Client: The target is the probable 3-mercaptopyruvate sulfurtransferase (tum1) of Schizosaccharomyces pombe.

Target sequence: MFSVGKKISFILPIKGVLQKLKDNAQKTVLLDATWYLPTDTKNGKKEYLESRLPGAQYFDIDEAKDHKNPLPHMLPPADEFASYVGKLGIDRNTNVIIYDRKGFFSSPRVFWTFKVFGHEHVFLFPNAFNAWKTEGLELETGEPRTPKPVVYEGAKLNKDLVASFDDIVKVIESPDAAGVHIVDARAHERFLGNVPESRPGLASGHIPTSINIPFTETTAAGITAPKPEEDLEKVFSSHGLTDKSVPIITSCGSGVTASVLFAALKECGFKDVRVYDESWSGYGKRANEDSSLLATGP

Starting minibinder: DKYVRIRISGVDPELLRKFAEEVQRIAEKYGVKVEIYVDGDTIEITLRGLSEDTAEWLILELRWLAYELGIKVEVEFRKE

Predicted structure:
Amino acid sequence: MFSVGKKISFILPIKGVLQKLKDNAQKTVLLDATWYLPTDTKNGKKEYLESRLPGAQYFDIDEAKDHKNPLPHMLPPADEFASYVGKLGIDRNTNVIIYDRKGFFSSPRVFWTFKVFGHEHVFLFPNAFNAWKTEGLELETGEPRTPKPVVYEGAKLNKDLVASFDDIVKVIESPDAAGVHIVDARAHERFLGNVPESRPGLASGHIPTSINIPFTETTAAGITAPKPEEDLEKVFSSHGLTDKSVPIITSCGSGVTASVLFAALKECGFKDVRVYDESWSGYGKRANEDSSLLATGP
Amino acid sequence: DKYVRIRISGVDPELLRKFAEEVQRIAEKYGVKVEIYVDGDTIEITLRGLSEDTAEWLILELRWLAYELGIKVEVEFRKE
Repeated sequence: MFSVGKKISFILPIKGVLQKLKDNAQKTVLLDATWYLPTDTKNGKKEYLESRLPGAQYFDIDEAKDHKNPLPHMLPPADEFASYVGKLGIDRNTNVIIYDRKGFFSSPRVFWTFKVFGHEHVFLFPNAFNAWKTEGLELETGEPRTPKPVVYEGAKLNKDLVASFDDIVKVIESPDAAGVHIVDARAHERFLGNVPESRPGLASGHIPTSINIPFTETTAAGITAPKPEEDLEKVFSSHGLTDKSVPIITSCGSGVTASVLFAALKECGFKDVRVYDESWSGYGKRANEDSSLLATGP
Repeated sequence: DKYVRIRISGVDPELLRKFAEEVQRIAEKYGVKVEIYVDGDTIEITLRGLSEDTAEWLILELRWLAYELGIKVEVEFRKE
């Protein structure tokens, strides 16, 4: 059973996007959050510069990060986040609608980032380019629009949405008492430990006590959109996730696809969901040096 | 053969009619067939002739429409 009356979905169809873009009372900014693995031949910034949804600004996951941390894509300091989004014309009252060209891949990471820093007016627009074309709307080409910079006030990290390595250790040391589910969004063979990690120095396997829900189980047509909520609930319940009040920590390789699970779980009404930002990039190195941190197999 | 089914009950008849009219407009946009069945205070709307991609986008639009109108809906997708 799905109830809509009091629940506001952060996943918008084209009609909801267009309604917010037409609203003169509240500013809306579209963000292109397209990101590809380093081994991919495509480049999100290059594609954005060639064409975009009208007025969209580019959010670069590899630029808006903690530059002092060697791990990939770690959350930036709050003041650097504020400075970054302020340059894109986003203040605290701005509606932010985020899309990516794959559909539902890197945009949930940016969505999570905004939520972490307390930005509540943030939404996801899956399969944006196809929806735009189906509506008969034109893309913007040529020089991107230059936004007027604004001041972003009040960015503060919400620890309730982020898990640390210490949080993970507490769960694995006392799994029954912790009452927390750790959910790994990586492909099954990586979870099992059956394939080497692409980066040297990372153990093959998973966090003890964790369960594997490859993020593609929550998406449709490959990775273009999330599954309908009813189907998402079946995916999660088939993995034992039925109690919406139980805390969940999502993890993956570097925090990008863990955010896909974050968005899917929140859409289904799970109340306490955090992303382990380091994910395997940080954990896997520790697990290579300390076998008590490593599990393999089912 | 794939279909999306929507069940609605216990809602003001004027809202149900408006919902059904909007569903029909959305279905025409996607080129899908609409069957509407009324049984007492319950309406069942079935959308057929759609790919999995279309079904997923259609469901998202239907959920947004239900939200806008403040009505509670049950949505089912089948791949048979």

Consultant: Every structure and effect here rests on a computed prediction of the interface, not on measurement.

Client: The first step makes Leu15→Ile, Lys18→Met and Trp64→Phe in the binder's helices. What happens?

Consultant: The starting design has no reliable placement on the target, so the old contacts are unknown. Predicted binding is unchanged and just as poor. The placement stays uncertain, and the start remains the incumbent.

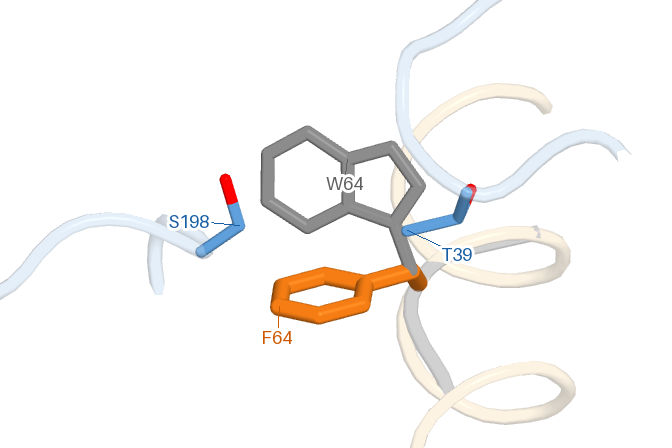
Trp64→Phe near target Thr39 and Ser198, old binder overlaid on the new pose, with the old side chain gray, the new orange and target residues blue. Throughout, dashed lines are the polar contacts of just the one model drawn; the text follows the consensus of the predictions, so the two can differ.

Client: What about Glu22→Phe in helix 1, together with Trp64→Phe?

Consultant: Neither old residue has a known partner. Predicted affinity stays equally low, no dependable pose emerges, and both mutations are dropped.

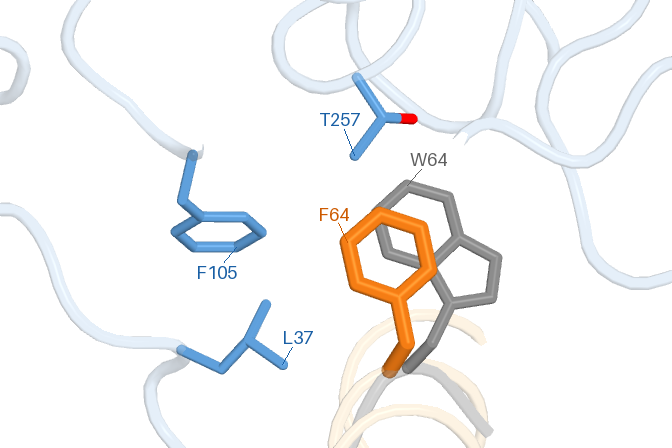
Trp64→Phe overlaid near target Leu37, Phe105 and Thr257.

Client: And Leu60→Phe alone, in helix 2?

Consultant: Leu60 has no assignable contacts either. Predicted binding is improved, making this the incumbent. A larger, aromatic side chain may bury more surface, though the pose is still too uncertain to say where.

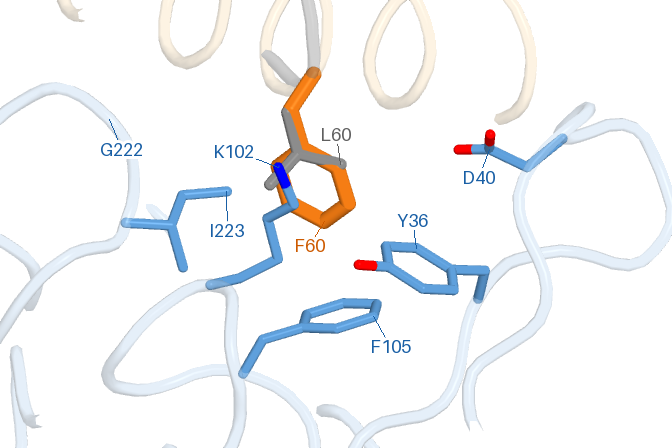
Leu60→Phe overlaid near target Tyr36, Lys102, Phe105 and Ile223.

Client: Next come Tyr30→Lys, Trp57→Gln, Phe60→Leu and Glu68→Met.

Consultant: All four sit in helices, with no established partners. The variant is a poorer predicted binder and is discarded. Losing three aromatic rings may matter, but there is no trustworthy pose to explain the result.

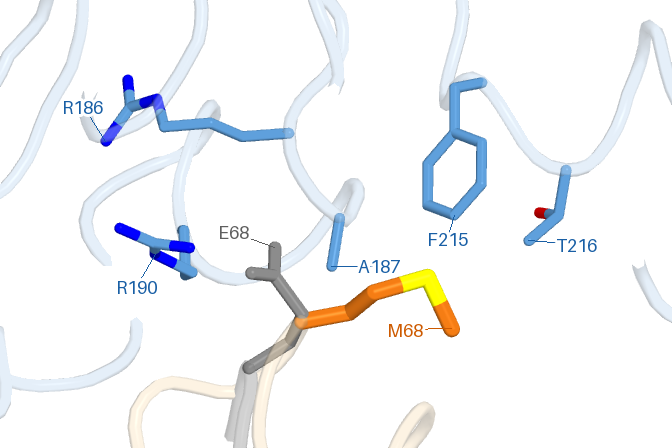
Glu68→Met near target Arg186, Ala187 and Arg190.

Client: How about Tyr30→Trp, Phe60→Gln and Glu68→Tyr?

Consultant: The old contacts are again unknown. This set is expected to hurt, so the incumbent stays. The placement is unresolved, but both this step and the previous one remove the binder's Phe60, a plausible shared cause.

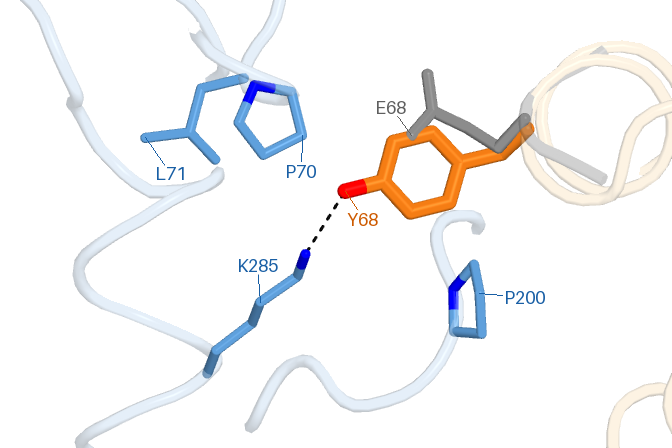
Glu68→Tyr overlaid near target Pro70, Leu71, Pro200 and Lys285.

Client: What do Lys18→Arg, Gln24→Ile and Lys29→Arg in helix 1 do, with Glu61→Tyr in helix 2?

Consultant: None of the old residues has a defined contact. Predicted affinity rises sharply, and all four carry forward. A clear pose appears: binder Arg18 forms a salt bridge with target Glu189, and binder Tyr61 rests against target Thr216. Ile24 and Arg29 make no lasting contact. Trading a charge for a ring may help helix 2 settle onto the target, but no single mutation can be credited.

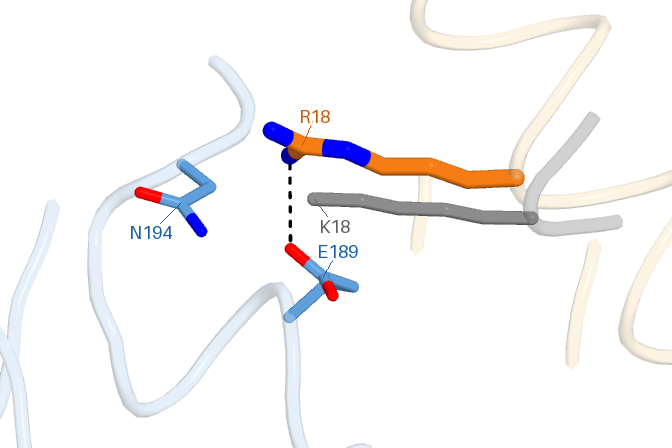
Lys18→Arg near target Glu189 and Asn194.

Client: Then Arg18→Lys, with Thr42→Lys in strand 3?

Consultant: Arg18 pairs with target Glu189, while Thr42 has no steady partner. The variant is predicted to bind better and becomes the incumbent. Lys18 keeps the salt bridge, so either positive side chain seems to serve, and Lys42 stays free of the target. Binder Trp57 gains contact with target Thr224, while binder Glu68 stops packing against target Arg190. These shifts don't clearly explain the gain.

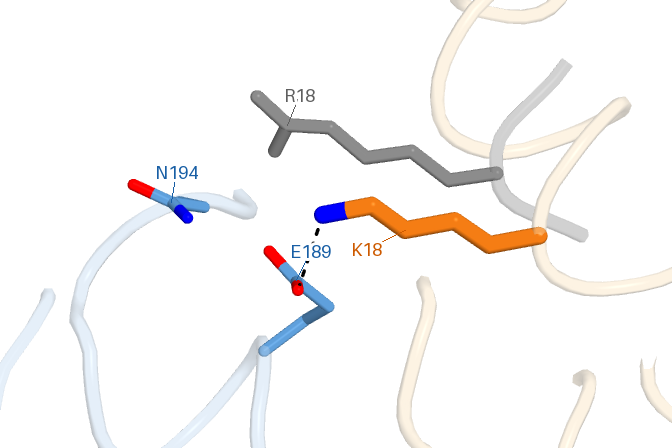
Arg18→Lys near target Glu189 and Asn194.

Client: What of Val23→Ile in helix 1 and Asp39→Glu in strand 2?

Consultant: Neither old residue engages the target. Predicted binding is essentially unchanged, and the incumbent stands. The replacements don't engage it either. Elsewhere, packing gained at target Arg186 and Arg190 may offset packing lost at Lys102 and Asp40.

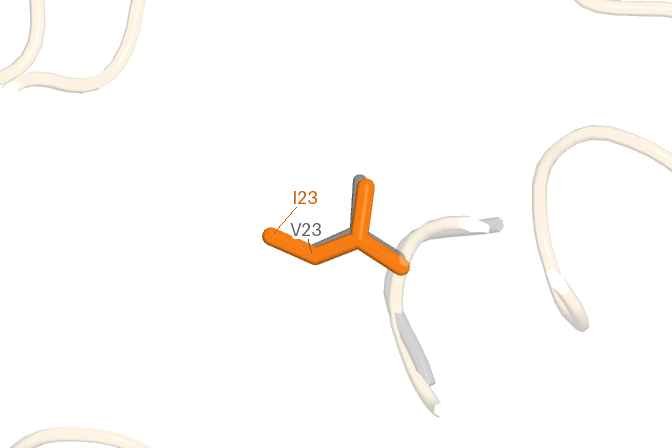
Val23→Ile, with no target residue close enough to draw.

Client: And Phe60→Lys with Trp64→Met?

Consultant: Binder Phe60 lies among target Tyr36, Lys102, Phe105 and Ile223, and binder Trp64 against target Leu37, Ala187, Phe215 and Thr216. Predicted affinity falls steeply, and the pair is rejected. The defined pose disappears. These largely nonpolar patches probably favor broad rings, and a lysine would bring like charge near target Lys102, though the two effects can't be separated.

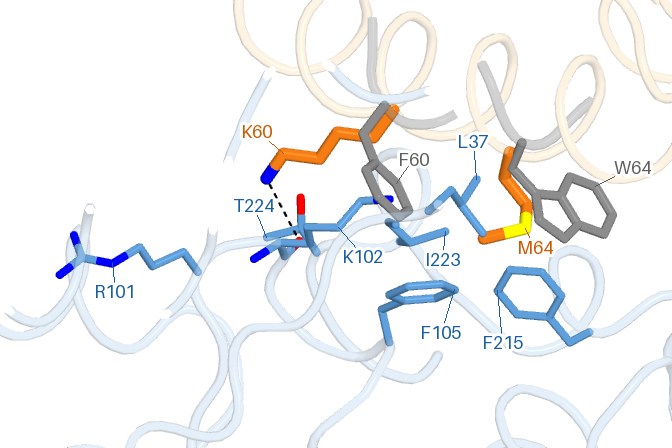
Phe60→Lys and Trp64→Met near target Leu37, Lys102, Phe105 and Phe215.

Client: Suppose the strands get Lys33→Glu, Asp39→Glu and Thr46→Val.

Consultant: These positions have no regular contact with the target. Predicted affinity holds about level, so none is kept. The new side chains also find no partner. Binder Trp57 loses target Thr224 and binder Arg63 loses target Asp40, suggesting that neither contact is crucial.

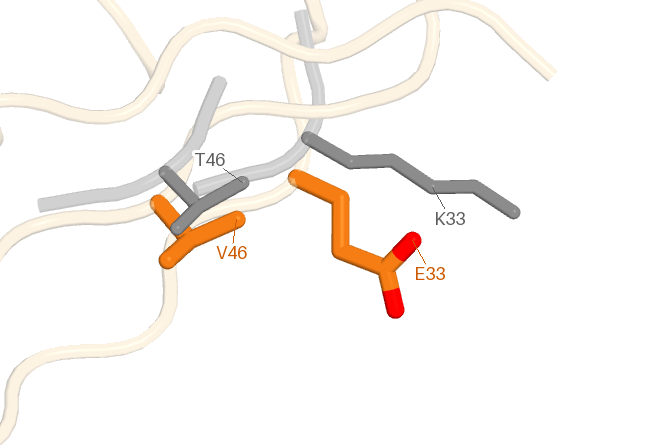
Lys33→Glu and Thr46→Val, with no target residue close enough to draw.

Client: What about Asp39→Glu with Asp53→Tyr and Leu69→Met, at opposite ends of helix 2?

Consultant: Asp39 has no partner, Asp53 only grazes target Asn130 and Lys133, and Leu69 leans on target Glu189. This is a better predicted binder, and all three enter the incumbent. Tyr53 hydrogen-bonds to target Asn127 and lies against Asn130, Met69 just brushes target Glu189 and Val195, and Glu39 stays unengaged. Binder Tyr30 gains a hydrogen bond to the backbone of target Ala221, while binder Arg63 loses target Asp40. Tyrosine's reach and hydroxyl make position 53 the likeliest contributor, though it isn't tested alone.

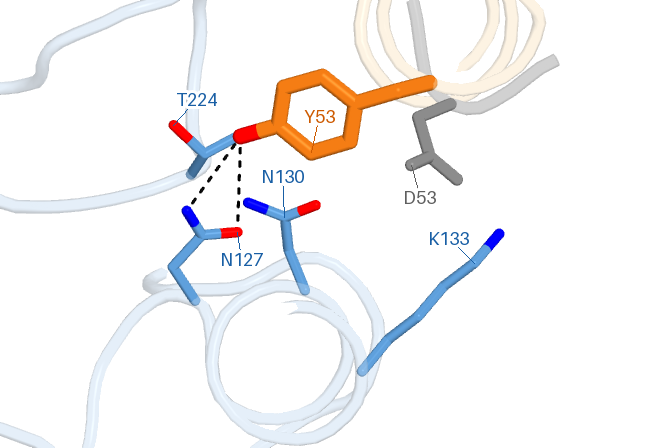
Asp53→Tyr near target Asn127, Asn130, Lys133 and Thr224.

Client: Now Asp12→Asn and Asp41→Gly in loops, plus Val75→Ile in strand 4?

Consultant: None of the three touches the target consistently. Predicted binding is about the same, and the incumbent remains. Of the replacements, only Asn12 skims the target, at Asn194. Binder Tyr53 adds packing with target Asn127 and Thr224, perhaps balancing binder Tyr30's loss of target Ala221.

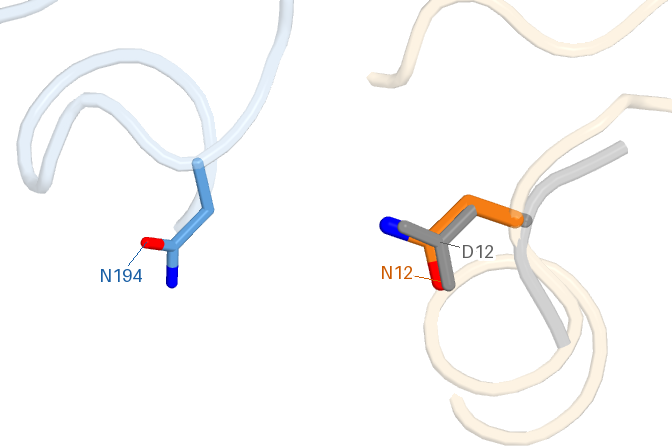
Asp12→Asn near target Asn194.

Client: How does Glu44→Thr in strand 3 fare?

Consultant: Glu44 has no stable target contact. The mutation is expected neither to help nor to hurt, and is left out. Thr44 is likewise unengaged. Binder Arg63 gains a salt bridge with target Asp40 as binder Tyr30 lets go of target Ala221, apparently an even trade.

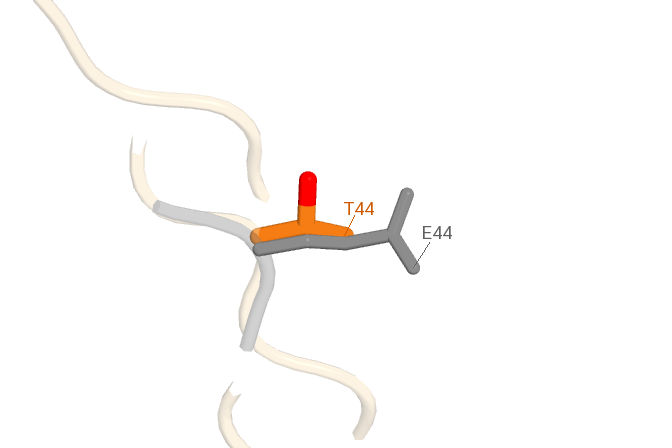
Glu44→Thr, with no target residue close enough to draw.

Client: And Phe60→Leu by itself?

Consultant: The ring sits against target Tyr36, Lys102, Phe105 and Ile223. The variant is predicted to bind far worse, so Phe60 stays. With leucine, the binder can no longer be placed reliably. Being nonpolar seems insufficient here: leucine probably lacks the size and flat face to fit the target's rings.

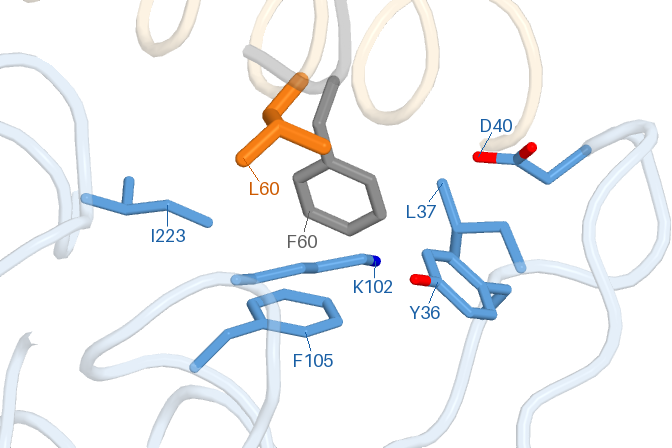
Phe60→Leu near target Tyr36, Lys102, Phe105 and Ile223.

Client: Which design is best overall?

Consultant: The incumbent from step eleven, which is predicted to bind far better than the start, with a confidently modelled interface. It carries Gln24→Ile, Lys29→Arg, Asp39→Glu, Thr42→Lys, Asp53→Tyr, Leu60→Phe, Glu61→Tyr and Leu69→Met.

Final sequence: DKYVRIRISGVDPELLRKFAEEVIRIAERYGVKVEIYVEGDKIEITLRGLSEYTAEWLIFYLRWLAYEMGIKVEVEFRKE

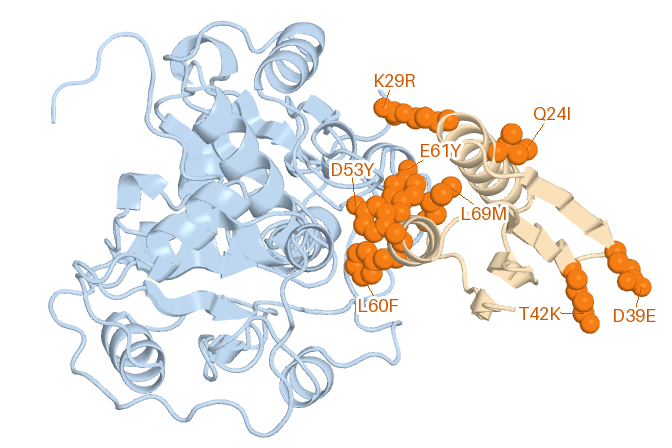
The final complex, target pale blue and binder pale orange, with side chains that differ from the start as orange spheres.

Client: So what does this target want from a binder?

Consultant: The predictions favor an aromatic face on binder helix 2. Phe60, set among target Tyr36, Lys102, Phe105 and Ile223, has the firmest support. On less direct evidence, they favor Trp64 against target Leu37 and Phe215, Tyr61 against target Thr216, and Tyr53 hydrogen-bonding to target Asn127. Binder Trp57 and Tyr67 extend that face onto the target loops around Gly222 and Pro38.

Around those rings, the modelled interface pairs opposite charges: a positive residue at binder position 18 with target Glu189, and binder Glu68 with target Arg190. Binder Leu15 adds nonpolar packing against target Val195. Mutations confined to the binder's strands and loops are expected to offer little. The predictions argue most against giving up the ring at position 60, since every variant that trades it for leucine, glutamine or lysine is a poorer predicted binder.